Researcher: The target is a DsrE family protein from Pseudomonadota: MGTAKTLVVLGRHDHTEAMRVAAGLTIFGHAVRLILMGGPVADTPENAVQAESLELADVEPETTVPDQGLPYLDTAALAAALATAEAVISL

The starting binder is a nanobody, numbered sequentially along its chain: QVQLQESGGGLVQPGGSLRLSCSASGSSSTPDAMGWYRQALGKQRELVANINIDGRTRYIDSVKGRFTISRDNAKNMVYLQMNSLKPEDTAVYFCNAFNFKIDGDFEYTEYWGQGTQVTVSS

Co-folded model of the target and the binder:
């Protein structure tokens, strides 16, 4: 295995795709953080399937939206997360 | 562009076996990951299994021990051996390929096949 990378996936515009991509990236052995932004995750069948994929991949999503029952990142915590990433994708 | 073509689907009785194959054409490079998703009537498409270029695999719990994913990187093929089939495995099975690049810009590209029907019925 080559050097594992620390990756951050930002879910800004498409939460469903962000969740799916984040779960998928773990097959490569990378440490993956998924940070959901812009609003609460919609309660849809599509998102329920992607939440199951995240559980399988051991990715606990984080959020910049308060009171969602997920680990919350304020602005300073978000900046710190981005500073430690070897790569970031915004979706 | 990469095109994916599935084969090997069909009608089989409970307890039976099928082997799905998927070929990737139109690219000189080996996909970083390949996999299988399935969609049963009235349900959302879900992951079944995937495999990366180094042979690392992941399976959903409902198929562990029954299904085996494998790939032939030289031929750009991925296979799904499905044993001990159950009626709940009935679905259209889609091949998927995924390329990922983080050297410089972070990019990914994903490809899907048209699907092959698997029906498990008495």
């Amino acid at each position: 295995m080559g050097t594992a990378k620390t990756l951050v996936v930002l879910g800004r515009h498409d939460h469903t795709e962000a969740m799916r991509v984040a779960a998928g990236l773990t097959i490569f052995g990378h440490a993956v953080r998924l940070i959901l932004m812009g609003g609460p995750v919609a309660d849809t069948p599509e998102n329920a399937v992607q939440a199951e994929s995240l559980e399988l991949a051991d990715v606990e999503p984080e959020t910049t939206v308060p009171d969602q029952g997920l680990p919350y990142l304020d602005t300073a915590a978000l900046a710190a997360a981005l500073a430690t990433a070897e790569a970031v994708i915004s979706l | 562009q990469v095109q994916l073509q599935e084969s090997g689907g069909g009608l089989v009785q409970p307890g039976g076996s099928l082997r799905l194959s998927c070929s990737a054409s139109g690219s000189s490079s080996t996909p970083d990951a390949m996999g299988w998703y399935r969609q049963a009537l009235g349900k959302q498409r879900e992951l079944v299994a995937n495999i990366n270029i180094d042979g690392r695999t992941r399976y959903i719990d409902s198929v562990k021990g029954r299904f085996t994913i494998s790939r032939d990187n030289a031929k750009n093929m991925v296979y799904l051996q499905m044993n001990s089939l159950k009626p709940e495995d009935t679905a259209v099975y889609f091949c998927n390929a995924f390329n990922f690049k983080i050297d410089g810009d972070f990019e990914y590209t994903e490809y899907w096949g048209q699907g092959t029907q698997v029906t498990v019925s008495s």

How does it sit?

Modeller: The structures and binding outcomes here are all computer predictions, not measurements. The binder's CDR1 and CDR2 gather around target I27 and F28, at the end of a helix. CDR3 covers a hydrophobic patch including target L7, V21, L25 and I89, with binder E110 forming a salt bridge to target R20. This design is our initial template.

Researcher: Is R56K+F100V+Y108N in the binder predicted to harm binding?

Modeller: Yes, severely, and the model cannot place the mutant reliably. In the template, R56 hydrogen-bonds to the backbone of target T26, while F100 and Y108 in CDR3 cover the hydrophobic patch. Removing both rings probably leaves it poorly filled.

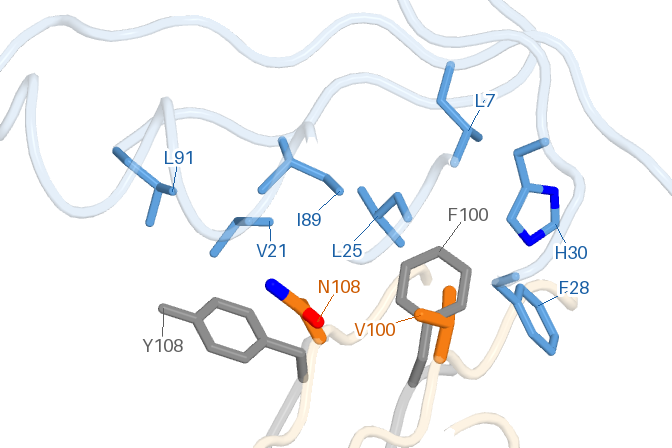
F100V and Y108N near target V21, L25, F28 and I89, with old side chains gray, new ones orange and target residues blue. These views use one predicted model apiece and draw its polar contacts as dashes; the text follows the consensus of the predictions, so the two can differ.

Researcher: How would N50L+R58Y change engagement?

Modeller: It is predicted to weaken greatly, with no dependable pose. In CDR2, N50 touches target I27, and R58 hydrogen-bonds to target T26 and the A23 backbone. Tyrosine may be unable to reproduce arginine's bonds, though leucine could also be responsible.

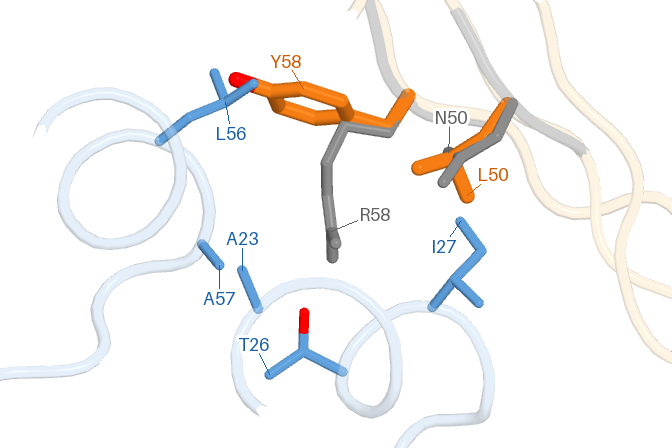
R58Y and N50L overlaid on the template pose, near target A23, T26 and I27.

Researcher: Does D54E+Y59R+E110D enhance predicted binding?

Modeller: Yes, and it becomes the template. In CDR2, D54 had no stable contact, but the longer glutamate hydrogen-bonds to the backbone of target M1. Position 59 only grazes target L56 either way. D110 keeps the salt bridge, though close to the like-charged target E17. The new hydrogen bond may explain the gain.

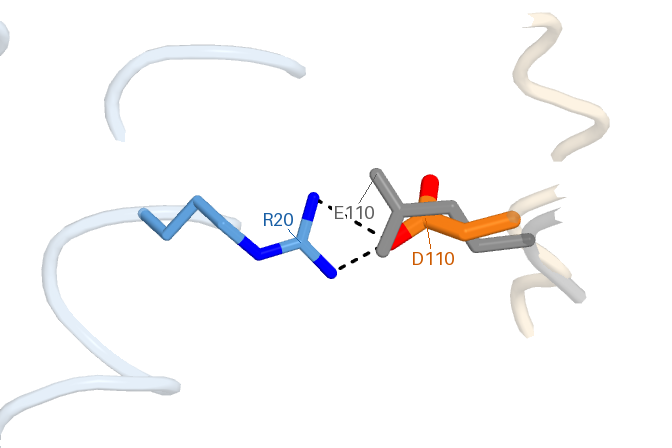
E110D beside target R20.

Researcher: Is N52S+R59Y+D110E deleterious?

Modeller: No, it is predicted to be neutral, so the template stays. In CDR2, serine loses N52's hydrogen bond to the target I27 backbone but still touches I27 and F28. The other two changes are reversions, which hints that the retained E54 drove the earlier gain.

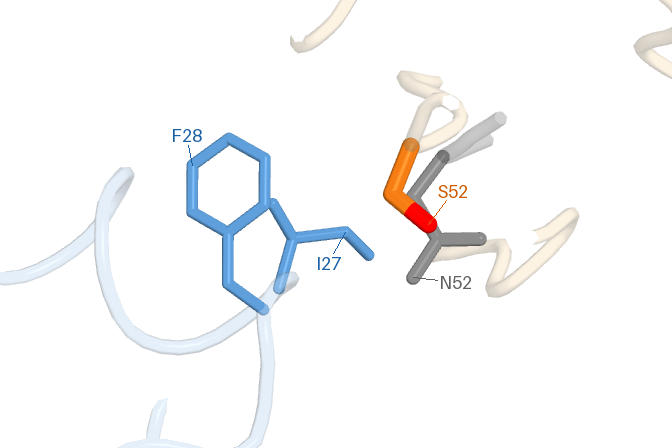
N52S beside target I27 and F28.

Researcher: What does D32T+R58G+Y108I do to engagement?

Modeller: Computed engagement falls sharply, and the pose is uncertain. D32 in CDR1 rested against target F28. Glycine removes R58's hydrogen-bonding side chain, and isoleucine cannot make Y108's bond to target E17. Any of these could contribute.

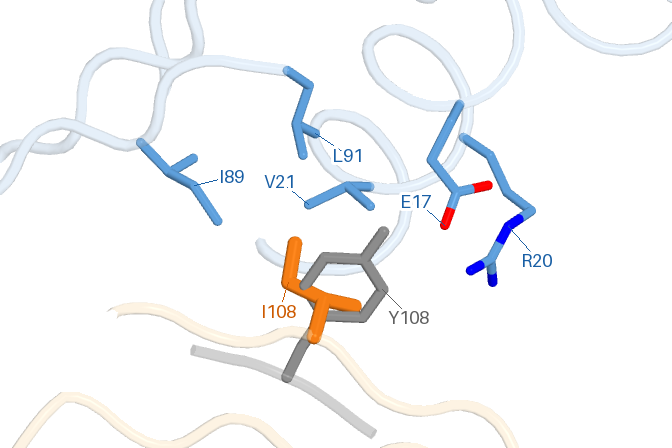
Y108I overlaid on the template pose, near target E17, V21 and I89.

Researcher: Is binding enhanced by E54I+T57Y+R58W?

Modeller: No, the prediction is much worse, with no reliable placement. Binder T57 only brushed target I27, but E54 and R58 both made hydrogen bonds. Bulky, largely nonpolar replacements probably suit those CDR2 sites poorly.

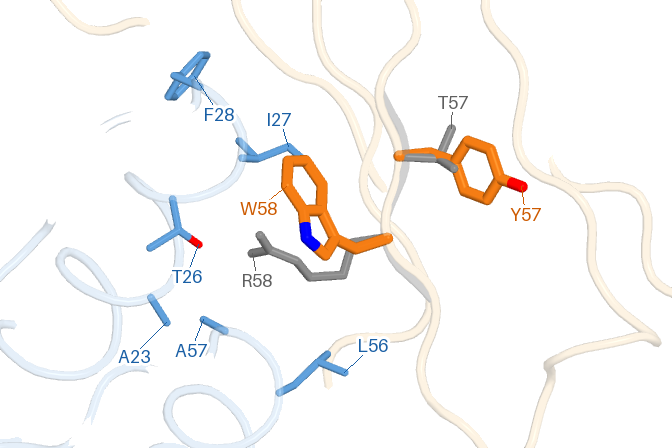
R58W and T57Y overlaid on the template pose, near target A23, T26 and I27.

Researcher: Does R56M+D103N+D110E hurt binding?

Modeller: Yes, badly in the model, which finds no convincing pose. R56 only skims target T26 through G29 in this template, D103 in CDR3 has no lasting contact, and D110E was tolerated earlier. The contacts don't explain this loss.

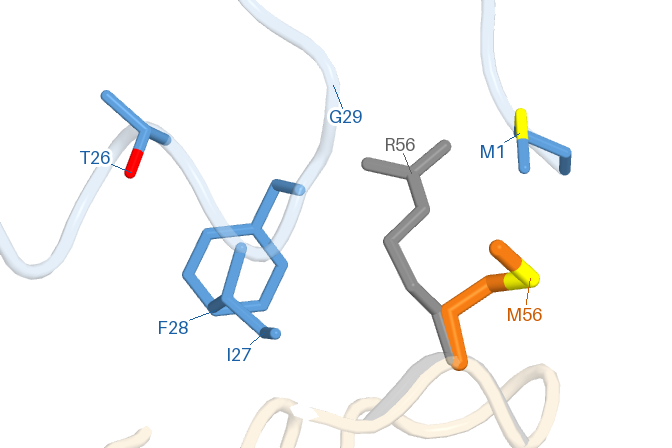
R56M overlaid on the template pose, near target T26 through G29.

Researcher: How would N50T+F98L+Y108D alter engagement?

Modeller: It is expected to weaken greatly, and the pose is unresolved. N50 touched target I27, while F98 in CDR3 has no persistent contact in this template. Aspartate at 108 would put negative charge near target E17 and the hydrophobic patch, one plausible cause.

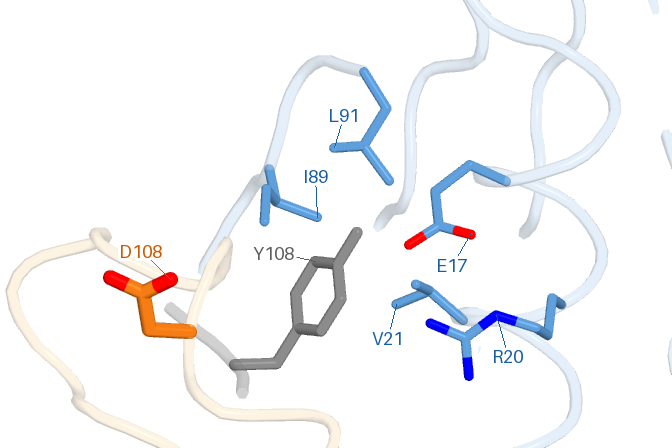
Y108D overlaid on the template pose, near target E17, V21 and I89.

Researcher: Is predicted binding enhanced by N52T+R59S?

Modeller: Yes, and both changes enter the template. Threonine gives up the hydrogen bond to the target I27 backbone but stays against I27 and F28, whose nonpolar side chains may suit its methyl group. Position 59 remains peripheral. The contacts don't settle which change helps.

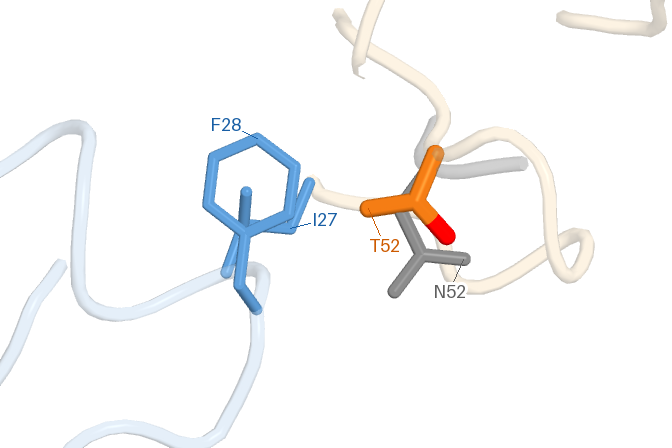
N52T beside target I27 and F28.

Researcher: Is T52N+F100Y+Y108L detrimental?

Modeller: No, predicted binding is about the same, and the template stands. N52 regains its backbone bond. Y100 keeps phenylalanine's contacts and adds a hydrogen bond to target H30. L108 still touches target V21 and I89 but loses E17 and L91. Gains and losses may cancel.

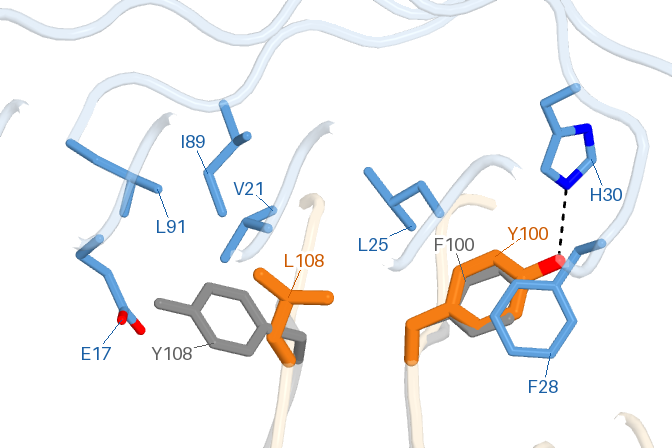
Y108L and F100Y near target E17, V21, F28 and H30.

Researcher: How does engagement respond to D32A+R58H+F100N?

Modeller: It drops steeply in the prediction, leaving no trustworthy pose. D32 and F100 both touched target F28, and their replacements offer it less surface. Histidine is also probably too short for R58's hydrogen bonds.

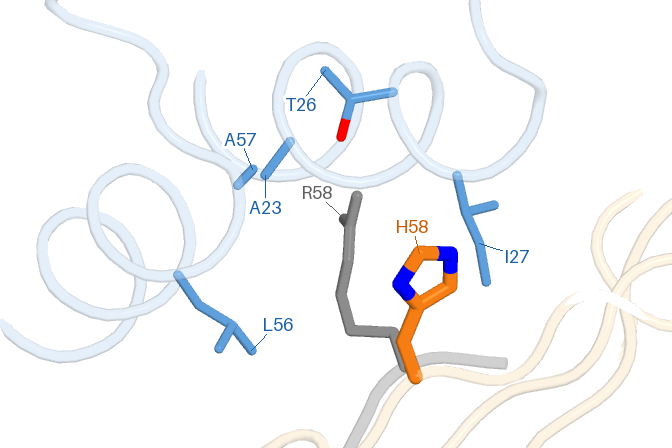
R58H overlaid on the template pose, near target A23, T26 and I27.

Researcher: Does T52N+F98G improve binding?

Modeller: No, modelled binding is greatly diminished and the placement unclear. F98 lies against target L25 and F28 in this template. Since asparagine at 52 was tolerated before, suspicion falls on glycine, which removes the ring and may loosen CDR3.

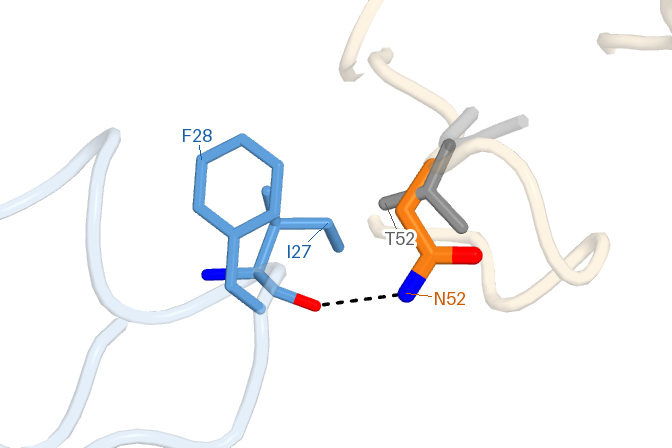
T52N beside target I27 and F28.

Researcher: Is N50F+D110E deleterious?

Modeller: Yes, strongly so in the prediction, with no settled pose. Glutamate at 110 has reached target R20 in other designs, so phenylalanine is the likelier cause. It may crowd the space where N50 meets target I27.

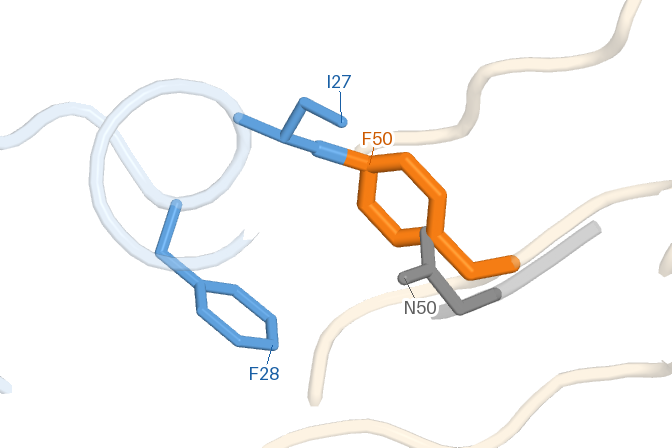
N50F beside target I27 and F28.

Researcher: How would D32M+R58W+F106I change engagement?

Modeller: Predicted engagement is far weaker, and the mutant cannot be placed with confidence. Besides altering D32's contact and replacing R58 again, it removes a CDR3 ring spanning target L7, L25 and A87 through I89. Isoleucine may cover too little of that surface.

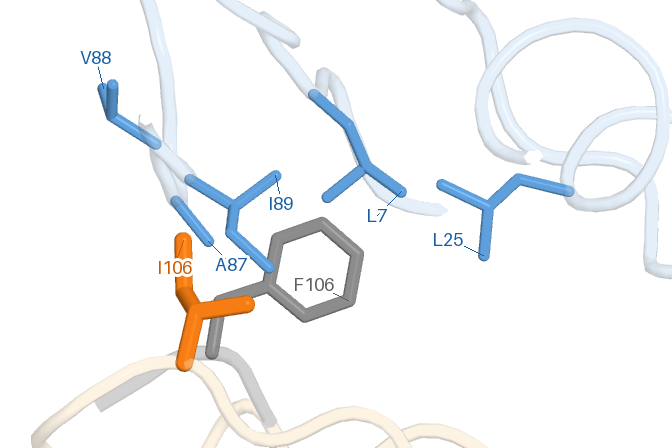
F106I overlaid on the template pose, near target L7, L25 and I89.

Researcher: Is binding enhanced by N50Y+T57S+F106V?

Modeller: No, it is predicted to be much diminished. V106 keeps target L25, A87 and I89 but loses L7 and V88. Y50 reaches target L56, and S57 makes no stable contact. Binder R58 trades its backbone bond at target A23 for one at L56, and binder T52 loses target F28. The new contacts apparently don't compensate.

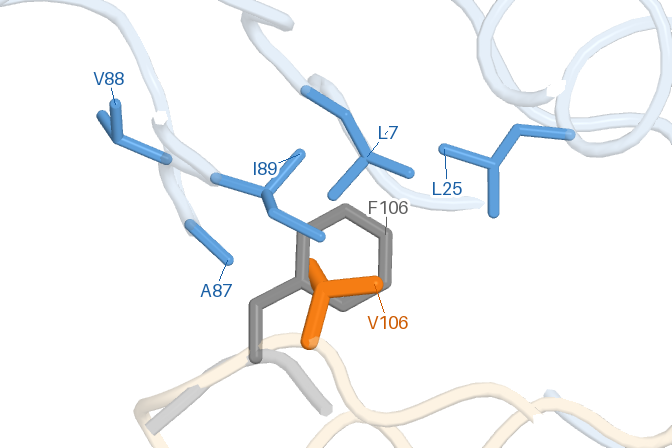
F106V near target L7, L25, V88 and I89.

Researcher: Does T52Y+R56F+D110W damage binding?

Modeller: Yes, heavily in the model, and no clear pose emerges. Phenylalanine cannot make R56's hydrogen bond, here to the target I27 backbone, and tryptophan cannot form the salt bridge with target R20. Tyrosine may also be too large where T52 sat.

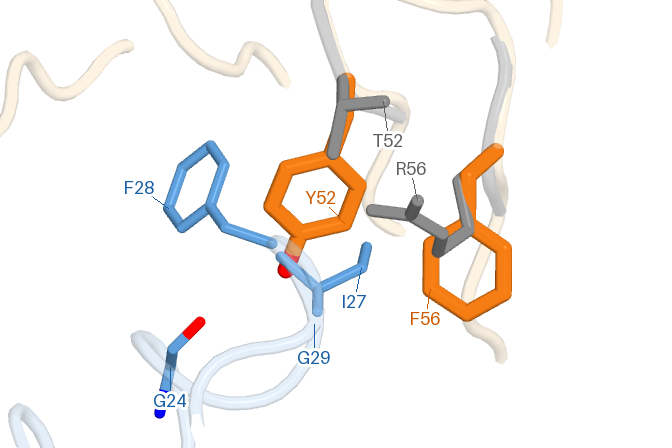
T52Y and R56F overlaid on the template pose, near target I27 and F28.

Researcher: What happens to engagement with N50G+F106E+Y108L?

Modeller: It is computed to weaken greatly, and the binder shifts. G50 hardly reaches target I27, and E106 loses phenylalanine's hold on the hydrophobic patch, where a charge is probably unwelcome. L108 makes the same contacts as when it was tolerated, pointing to the other two changes.

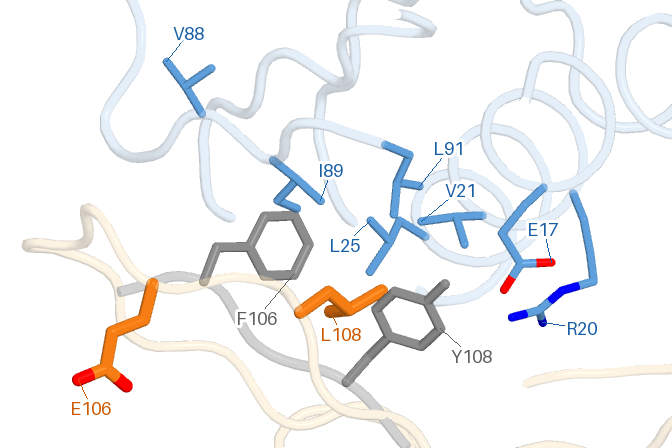
Y108L and F106E near target V21, L25 and I89.

Researcher: Is binding improved by F100Y+F106S+Y108D?

Modeller: No, the prediction is far worse. Neither S106 nor D108 holds a target contact, and Y100 leaves target L25, F28 and H30 for E17 and V21. With two small polar residues replacing rings, CDR3 seems to lose its seating.

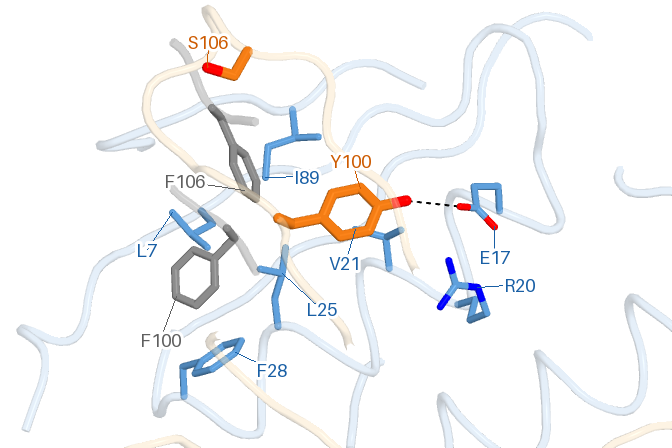
F100Y and F106S near target E17, V21, L25 and F28.

Researcher: Is F100Y+Y108W+D110E deleterious?

Modeller: No, it is predicted to be advantageous and becomes the template. Y100 again hydrogen-bonds to target H30. W108 gives up target E17, I89 and L91 to lie along the helix at V21, G24 and L25, where glycine may leave room for its broad ring. E110 keeps the salt bridge without the close approach to target E17. Binder F106 loses some contacts, and no change can be credited alone.

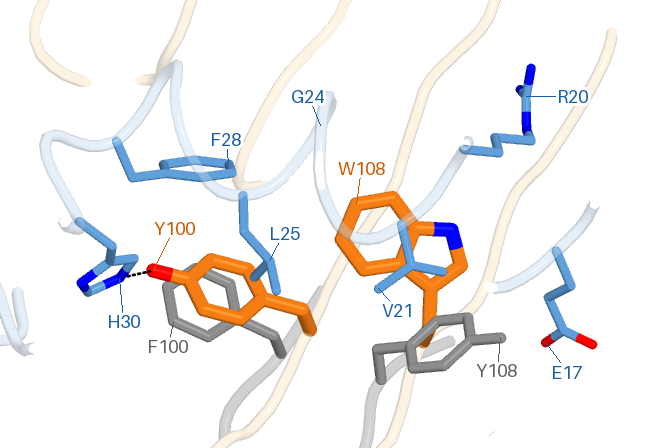
Y108W and F100Y near target V21, G24, L25 and H30.

Researcher: Which design is best overall?

Modeller: That last mutant, which differs from the start by N52T+D54E+Y59S+F100Y+Y108W. It is predicted to bind far better, although its interface is modelled with only moderate confidence. Its sequence is: QVQLQESGGGLVQPGGSLRLSCSASGSSSTPDAMGWYRQALGKQRELVANITIEGRTRSIDSVKGRFTISRDNAKNMVYLQMNSLKPEDTAVYFCNAFNYKIDGDFEWTEYWGQGTQVTVSS

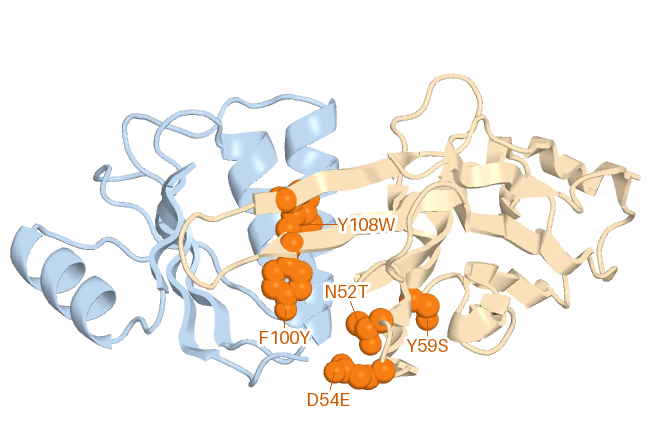
The final complex, with the target pale blue, the binder pale orange and side chains that differ from the start as orange spheres.

Researcher: What does this target want from a binder?

Modeller: The predictions favor aromatic CDR3 residues over target V21, L25, F28 and I89: phenylalanine at 98 and 106, tyrosine or phenylalanine at 100, and a large hydrophobic residue at 108, tryptophan in the best design. An acid at 110, of either length, pairs with target R20.

In CDR2, they favor arginine at 58 for target A23 and T26, asparagine at 50 and a compact residue at 52 against target I27, and glutamate at 54 reaching target M1. Position 59 is permissive. Every mutant replacing binder D32, N50, R56, R58, F98 or F106 does much worse in the model, though always with other changes alongside, so their individual importance is inferred. Avoid crowding CDR2 with rings or putting small polar or acidic side chains on the hydrophobic patch.